Designing an antibody Fv against the molybdopterin synthase sulfur carrier subunit

The most distinctive residue at this site is a tryptophan, which offers its broad indole ring from a loop of the target, the molybdopterin synthase sulfur carrier subunit. Nothing here is assayed: the structures and every effect on binding are a model's predictions.

Target: MTLFVKFFALSRQAAGTRYLEIRLPEDATAALLMEILGERFPKLRSLSPTLKLAVNWEYADPETILRDGDEVAVIPPVAGG

Starting Fv: VH: QVQLVQSGAEVKKPGSSVKVSCKASGGTFRSPVFSWVRQAPGQGLEWMGWIAPKLGLENYAQKFQGRVIITADESSNTAYMELNSLKSEDTAVYYCAKGPRLGGRSPDDPSPADMAIWGQGTMVTVSS VL: DIVLTQTPLSLPVSLGDQASISCRSSQSVLDRYASKNLHWYLQKPGQSPKLLIYKVSNRFSGVPDRFSGSGSGTDFTLKISRVEAEDLGVYFCSQEAPYDSITFGAGTKLELK

This is the structural model for those sequences.
């Protein structure tokens, strides 16, 4: 399945990009996505305890199951840098 | 049925600022996204930006970066758009819009960012 | 930014005619996000725009079934099977890029001959 990942503020700086289209196995969870993003973007991993994911404009729990075409926002803590 | 009611028309001088309000009434301010679009006289639509207050996110069109500030006050069900350093070419009708609250997670469901409900528009005239 | 090219810019019709409006995107056909996030709006004279079609082919609530949207990749079409007087106005397509920008086409004015 294909996901559309968007980065904001500190997560954008850590990822070095505003946007990522990524393919994952079906029924992948938000937790799996965060793990894969941390592996792909090492600076993002250092932020990971404070990052949140929003799936289709709503905050998601780690166990949230992702579906083809989901939009995922990687949201850093509100405190600016 | 939710309605978006915008503040009244304004006449401004170049170099000044304008702040347009957009209040949701007849329903709730439960859409996660509010958008602003403008239309110069006799011209097409131009997207300015959106705000997702519950997620702490905002996004602006590159053309307006540094001049536009979009905010929201959830307690009053009101979104605001402030445009600074006004020029004569900023003369336009300014619309707010919001998506439906009930957008699902299906790829074919409407998104909260879809501009399903529009305000009546606010004319801003910039002249010396 | 995406550039949306609408054709024609003016479409004179008689009531009861079939009408077809084209919207072509400068965005690559491989961009699945942009290809699904194409929408159509109608603005009647003196009114705010109204959402007609979202995500290529889905009619918004209350939109008559004489309106249909289709397309894929970079080429999209809005069709009206039998034009009624209430359908007159300016039609805009819009598209959302994955980089958080939204673009409108220049509009197509549907008007009586």
């Amino acid at each position: 399945m294909t996901l559309f990942v968007k980065f904001f503020a500190l997560s954008r700086q850590a990822a070095g990009t505003r946007y990522l289209e990524i393919r994952l196995p079906e029924d992948a969870t938000a937790a799996l996505l965060m793990e894969i993003l941390g592996e792909r973007f090492p600076k993002l991993r250092s932020l990971s305890p404070t990052l949140k994911l929003a799936v289709n404009w709503e905050y998601a729990d780690p166990e949230t199951i992702l579906r083809d075409g989901d939009e995922v926002a990687v949201i850093p803590p509100v405190a600016g840098g | 049925q939710v309605q978006l009611v915008q503040s009244g028309a304004e006449v401004k001088k170049p170099g000044s600022s304008v702040k347009v309000s957009c209040k949701a009434s007849g329903g709730t301010f439960r859409s996660p996204v509010f958008s602003w679009v403008r239309q110069a006289p006799g011209q097409g639509l131009e997207w300015m930006g959106w705000i997702a207050p519950k997620l702490g996110l905002e996004n602006y069109a590159q053309k307006f970066q540094g001049r536009v500030i979009i905010t929201a006050d959830e307690s009053s069900n009101t979104a605001y758009m402030e445009l600074n350093s006004l020029k004569s070419e900023d003369t336009a009708v300014y619309y707010c819009a919001k998506g439906p609250r009930l957008g699902g997670r299906s790829p074919d469901d409407p998104s909260p960012a879809d501009m399903a409900i529009w305000g009546q528009g606010t004319m801003v005239t910039v002249s010396s | 930014d995406i550039v949306l090219t609408q054709t024609p810019l003016s479409l004179p019709v008689s009531l009861g005619d079939q009408a077809s409006i084209s919207c072509r995107s400068s965005q690559s056909v491989l961009d699945r996000y942009a290809s699904k996030n194409l929408h159509w709006y109608l603005q009647k004279p003196g009114q705010s725009p109204k959402l007609l079609i979202y995500k290529v082919s889905n009619r918004f609530s209350g939109v008559p079934d004489r309106f249909s949207g289709s397309g894929s990749g970079t080429d999209f079409t809005l069709k009206i099977s039998r034009v009624e007087a209430e359908d007159l106005g300016v039609y805009f397509c819009s598209q959302e890029a994955p980089y958080d920008s939204i673009t409108f086409g220049a509009g197509t004015k549907l008007e009586l001959k």

H: and L: mark the binder's heavy and light chains, and bare residues are the target's. Numbering is sequential along each chain. At the start, that tryptophan, W57, is surrounded by H:P32, H:V33, H:W50, H:A52, H:L55 and H:P112, while the light chain lies against strand residues F4, K6, Y19 and E71. Each mutant is compared with the parent, meaning the best design so far.

Honestly, the H:F34->D + L:Y99->E mutant looks like a wash in the predictions, so the parent stays. H:34 makes no lasting target contact in either form. In CDR-L3, the tyrosine rests on Y19, whereas the glutamate only grazes R18, suggesting that this aromatic contact is dispensable.

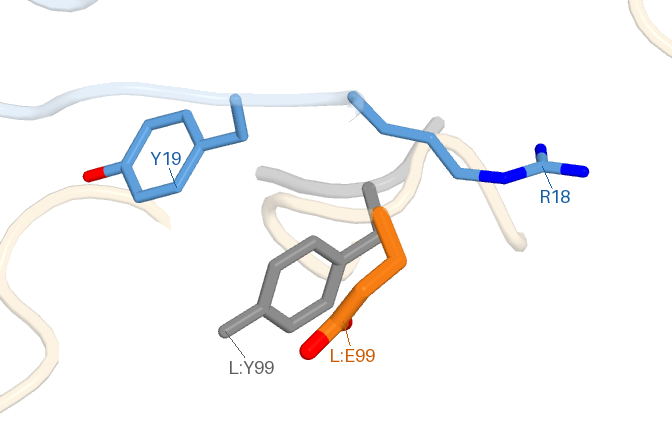
L:Y99->E near R18 and Y19, with the old side chain gray, the new one orange and target residues blue. Dashes in these pictures mark polar contacts in a single prediction; the text goes by what most predictions agree on, which may be fewer bonds.

When H:L55->D + L:P98->K is introduced, predicted binding declines sharply. The model cannot place this mutant reliably, so there are no new contacts to read. In the parent, the CDR-H2 leucine nestles among A54, W57, Y59 and I75, and the CDR-L3 proline touches Y19. Burying a carboxylate in that greasy patch is probably costly, though the lysine may contribute.

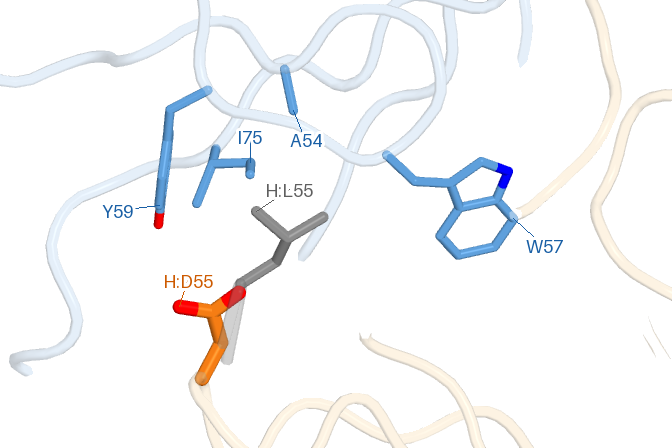
H:L55->D laid onto the parent's pose, with A54, W57, Y59 and I75.

The modelled outcome of H:P32->F + H:W50->F + H:L55->V + H:R101->Y is a much less stable complex, again with no dependable placement. H:R101 has no persistent contact in the parent, but the other positions all touch W57. Reshaping them together plausibly spoils the fit around the indole, even though the replacements are hydrophobic.

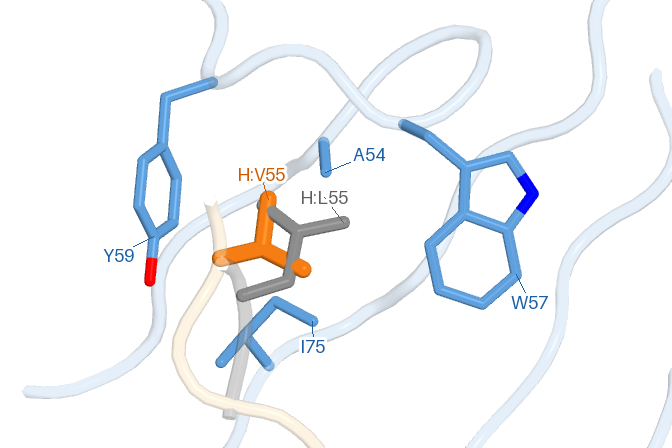
H:L55->V with A54, W57, Y59 and I75.

In terms of predicted binding, H:L55->N + L:R32->K is a big step backward, and its docking is uncertain too. L:R32 only brushes T2, F4 and E21, and lysine keeps its charge. I suspect the asparagine, which is about leucine's size but brings a polar amide to a nonpolar surface.

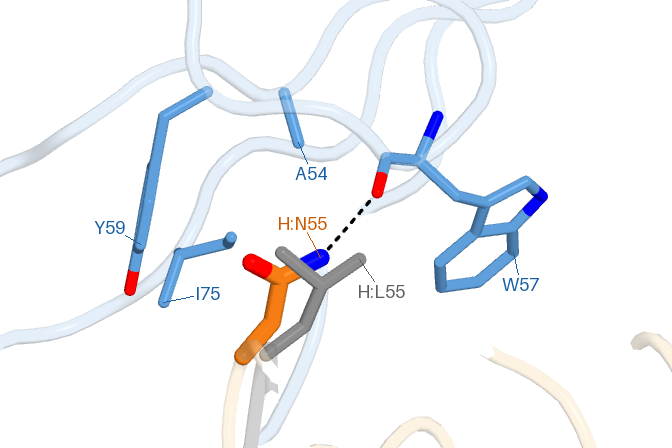
H:L55->N with A54, W57, Y59 and I75.

Predicted binding under L:E96->R + L:A97->N is greatly improved, and this becomes the parent. The CDR-L3 glutamate forms a salt bridge with K6; the arginine pairs with E71 instead, despite sitting near K6's positive charge. L:D100 still bridges to K6 and now also touches W57, while L:Y99 gains R18. L:97 stays off the target. The likely benefit is that K6 and E71 each have an oppositely charged partner, although the arginine is never tested alone.

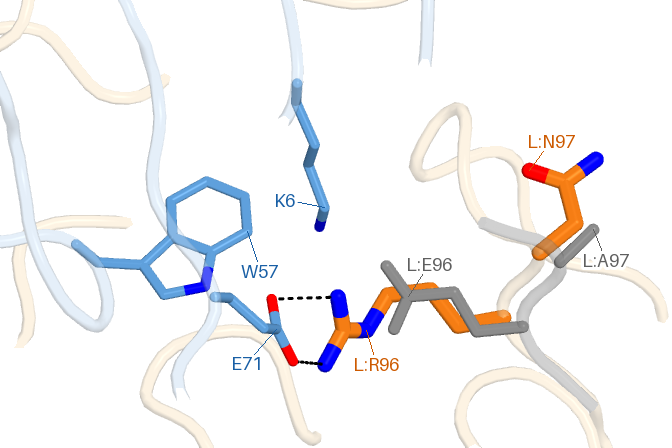
L:E96->R + L:A97->N with K6, W57 and E71.

The H:K54->H + H:L55->A mutant honestly looks like a major predicted setback. Histidine leans on Y59, which the lysine hardly reaches, but alanine retains only I75 and gives up A54, W57 and Y59. A methyl group seems too small to fill the leucine's space.

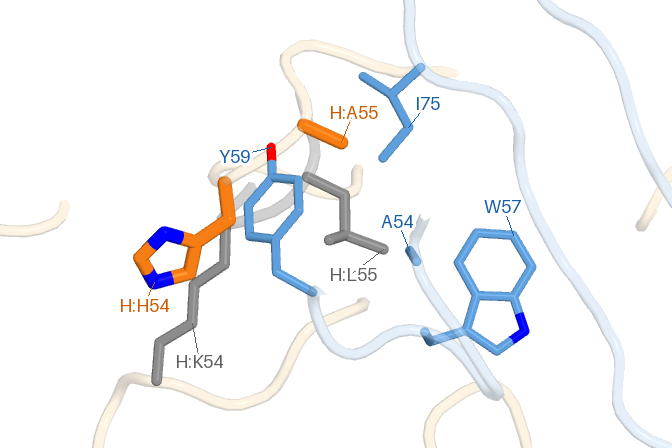
H:K54->H + H:L55->A with A54, W57, Y59 and I75.

With H:R105->H + L:Y33->W + L:R96->L + L:D100->N in the parent, computed binding falls steeply. In CDR-H3, histidine hydrogen-bonds to N56, replacing arginine's contacts with R67, D70 and the I65 backbone. In CDR-L1, tryptophan keeps F4 and E71 but loses K6. Leucine abandons the E71 salt bridge, and asparagine reduces the K6 bridge to a hydrogen bond. Losing so much charge pairing probably hurts, but the blame cannot be divided.

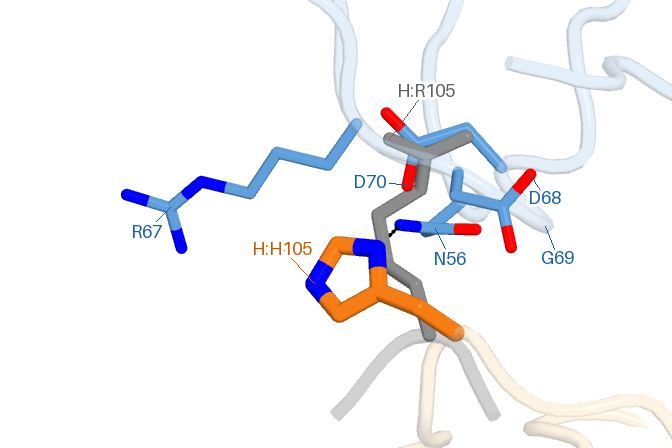
H:R105->H, with the old binder laid onto the new pose, beside N56, R67, D68, G69 and D70.

The predicted outcome of H:L57->V + L:D100->L is a less stable complex. The shorter valine in CDR-H2 holds F8 but misses I75. The new leucine lies against K6, F8 and W57, yet cannot pair with K6's charge, and the hydrogen bond from L:Y33 to K6 goes too. The added hydrophobic contact apparently fails to cover these losses.

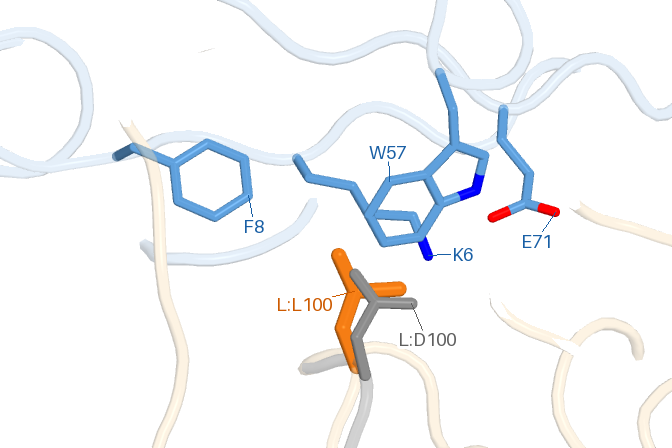
L:D100->L with K6, F8, W57 and E71.

For expected binding, H:K54->L + L:D31->R is neither a gain nor a loss, and the parent is kept. Lysine and leucine alike just skim Y59, and the arginine drops aspartate's faint touch on Y19. Both positions seem peripheral enough to tolerate a change of charge.

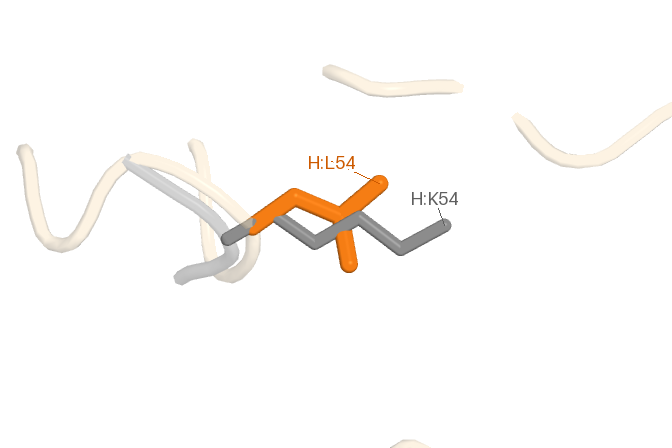
H:K54->L, with no target residue close enough to be drawn.

Modelled binding under H:W50->V + H:P112->N + L:P98->V + L:D100->W is severely impaired, and the Fv shifts on the target. Both heavy-chain substitutions let go of W57, while L:V98 keeps Y19. The new tryptophan meets K6, F8 and W57 without a salt bridge. H:L102 moves onto N56 and W57, but H:L55 loses I75 and H:R105 loses I65 and D70. Opening the enclosure around W57 is a plausible cause, alongside the missing aspartate.

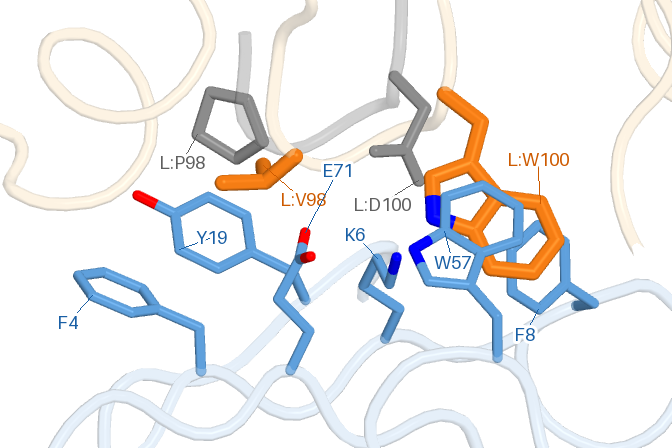
L:P98->V + L:D100->W with F4, K6, F8, Y19, W57 and E71.

Frankly, the L:D31->F + L:R96->T + L:Y99->H + L:D100->F mutant looks far weaker in the model. L:F31 settles on Y19, L:H99 preserves the R18 and Y19 contacts, and L:F100 touches K6, F8 and W57. However, the CDR-L3 salt bridges to K6 and E71 both disappear, as does the hydrogen bond from L:Y33 to K6. Aromatic packing seems a poor trade for those polar interactions.

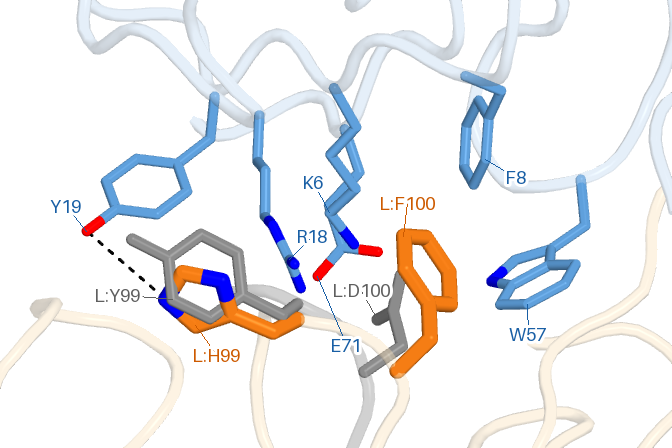
L:Y99->H + L:D100->F with K6, F8, R18, Y19, W57 and E71.

When H:F34->D + H:P100->L + H:G103->S + H:P107->S goes in, predicted binding improves, giving a new parent. The contacts don't explain it: H:107 grazes D68 before and after, and the rest have no sustained contact. Replacing prolines and a glycine may change the conformations CDR-H3 prefers, but that is a guess.

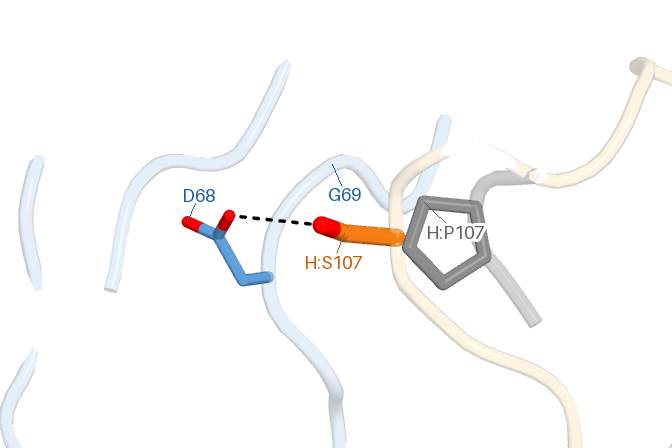
H:P107->S near D68 and G69.

The computed outcome of H:L57->N + H:G104->Q is strong destabilization of the complex. Asparagine loses both F8 and I75, glutamine loses glycine's marginal contact with R67, and H:A113 comes off W57. A new hydrogen bond from L:K36 to the G69 backbone does not make up for it. F8 probably needs a nonpolar partner, though replacing the glycine could also strain CDR-H3.

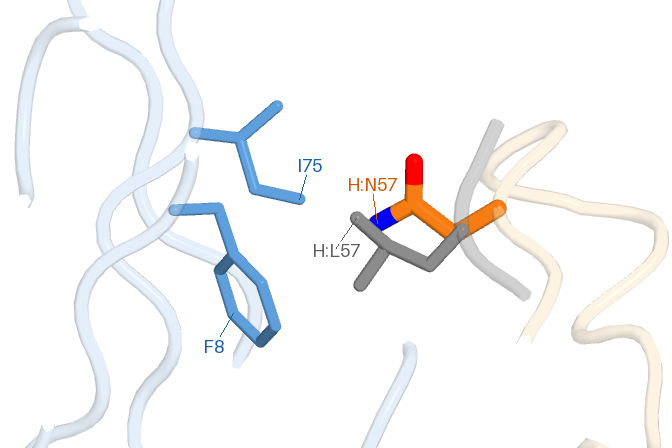
H:L57->N with F8 and I75.

In predicted binding, L:L30->A + L:D100->N is a step down from the parent. Alanine gives up only a glancing contact with Y19. Asparagine still sits against K6 and W57 but forms no salt bridge. With shape nearly conserved, this is the best hint that the negative charge itself matters at L:100.

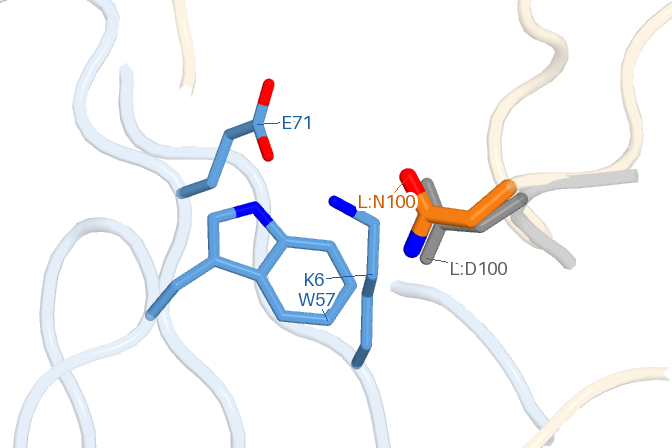
L:D100->N with K6, W57 and E71.

Expected binding under H:S107->R + L:Y99->E is preserved, and neither substitution is carried forward. Arginine turns a light touch on D68 into a salt bridge, and glutamate adds one to R18, where the tyrosine simply packs. These loop residues may be so well solvated that pairing them earns little.

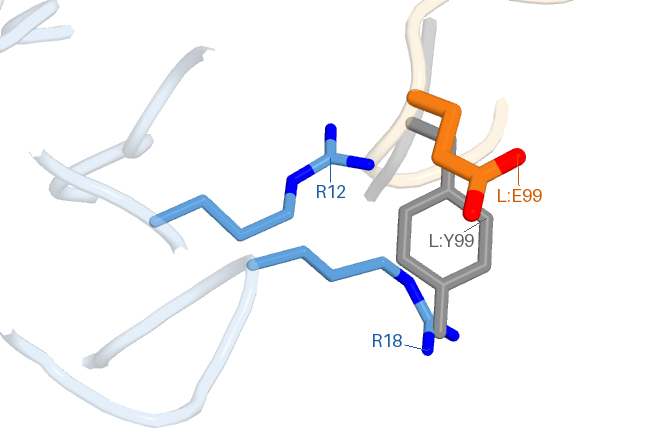
L:Y99->E with R12 and R18.

Honestly, the L:D31->E + L:Y33->W mutant looks like a draw in the model, leaving the parent in place. Tryptophan keeps F4, K6 and E71 but loses tyrosine's Y19 contact and its hydrogen bonds to K6 and E71. Glutamate stays clear of the target, while L:L30 picks up Y19 and L:R32 reaches T2 and D68. The hydroxyl may be expendable, or those gains may offset its loss.

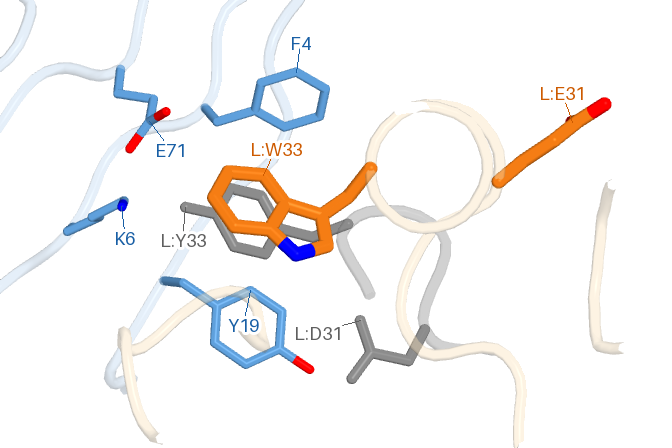
L:D31->E + L:Y33->W with F4, K6, Y19 and E71.

Once L:Y33->F + L:K36->R is introduced, predicted binding improves, and both substitutions are kept. Phenylalanine stays against F4, K6 and E71, without the hydrogen bonds or the Y19 contact. Lysine has no stable partner, whereas arginine lies on F4 and forms a salt bridge with D68; L:R32 also gains E21. The arginine's combination of packing and charge is the likelier source of the gain, though the two are not separated.

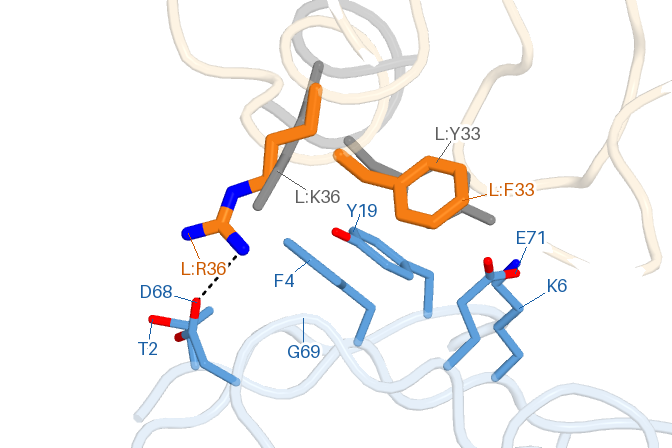
L:Y33->F + L:K36->R with T2, F4, K6, Y19, D68, G69 and E71.

That mutant is the best overall, with a confidently modelled interface and far better predicted binding than the start. It carries H:F34->D + H:P100->L + H:G103->S + H:P107->S + L:Y33->F + L:K36->R + L:E96->R + L:A97->N.

Final Fv: VH: QVQLVQSGAEVKKPGSSVKVSCKASGGTFRSPVDSWVRQAPGQGLEWMGWIAPKLGLENYAQKFQGRVIITADESSNTAYMELNSLKSEDTAVYYCAKGLRLSGRSSDDPSPADMAIWGQGTMVTVSS VL: DIVLTQTPLSLPVSLGDQASISCRSSQSVLDRFASRNLHWYLQKPGQSPKLLIYKVSNRFSGVPDRFSGSGSGTDFTLKISRVEAEDLGVYFCSQRNPYDSITFGAGTKLELK

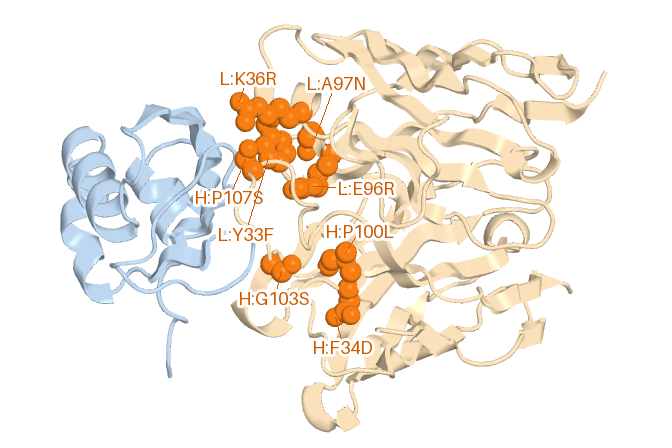
The whole final complex, target pale blue and binder pale orange, with side chains that differ from the start as orange spheres.

So what does this target want? Since substitutions always come in groups, single-position preferences are inferences. The predictions favor a close-fitting nonpolar enclosure for W57, including H:P32, H:W50 and H:P112, with leucine at H:55 spanning A54, W57, Y59 and I75 and leucine at H:57 against F8. On the light chain they favor aspartate at L:100 for K6, arginine at L:96 for E71, an aromatic ring at L:33 over F4, K6 and E71, and arginine at L:36 reaching F4 and D68.

They argue against smaller or polar replacements for either CDR-H2 leucine, and against trading the CDR-L3 charges for neutral side chains, however well those pack. H:54, L:31 and L:99 appear tolerant, and adding peripheral salt bridges from H:107 and L:99 brings no predicted gain.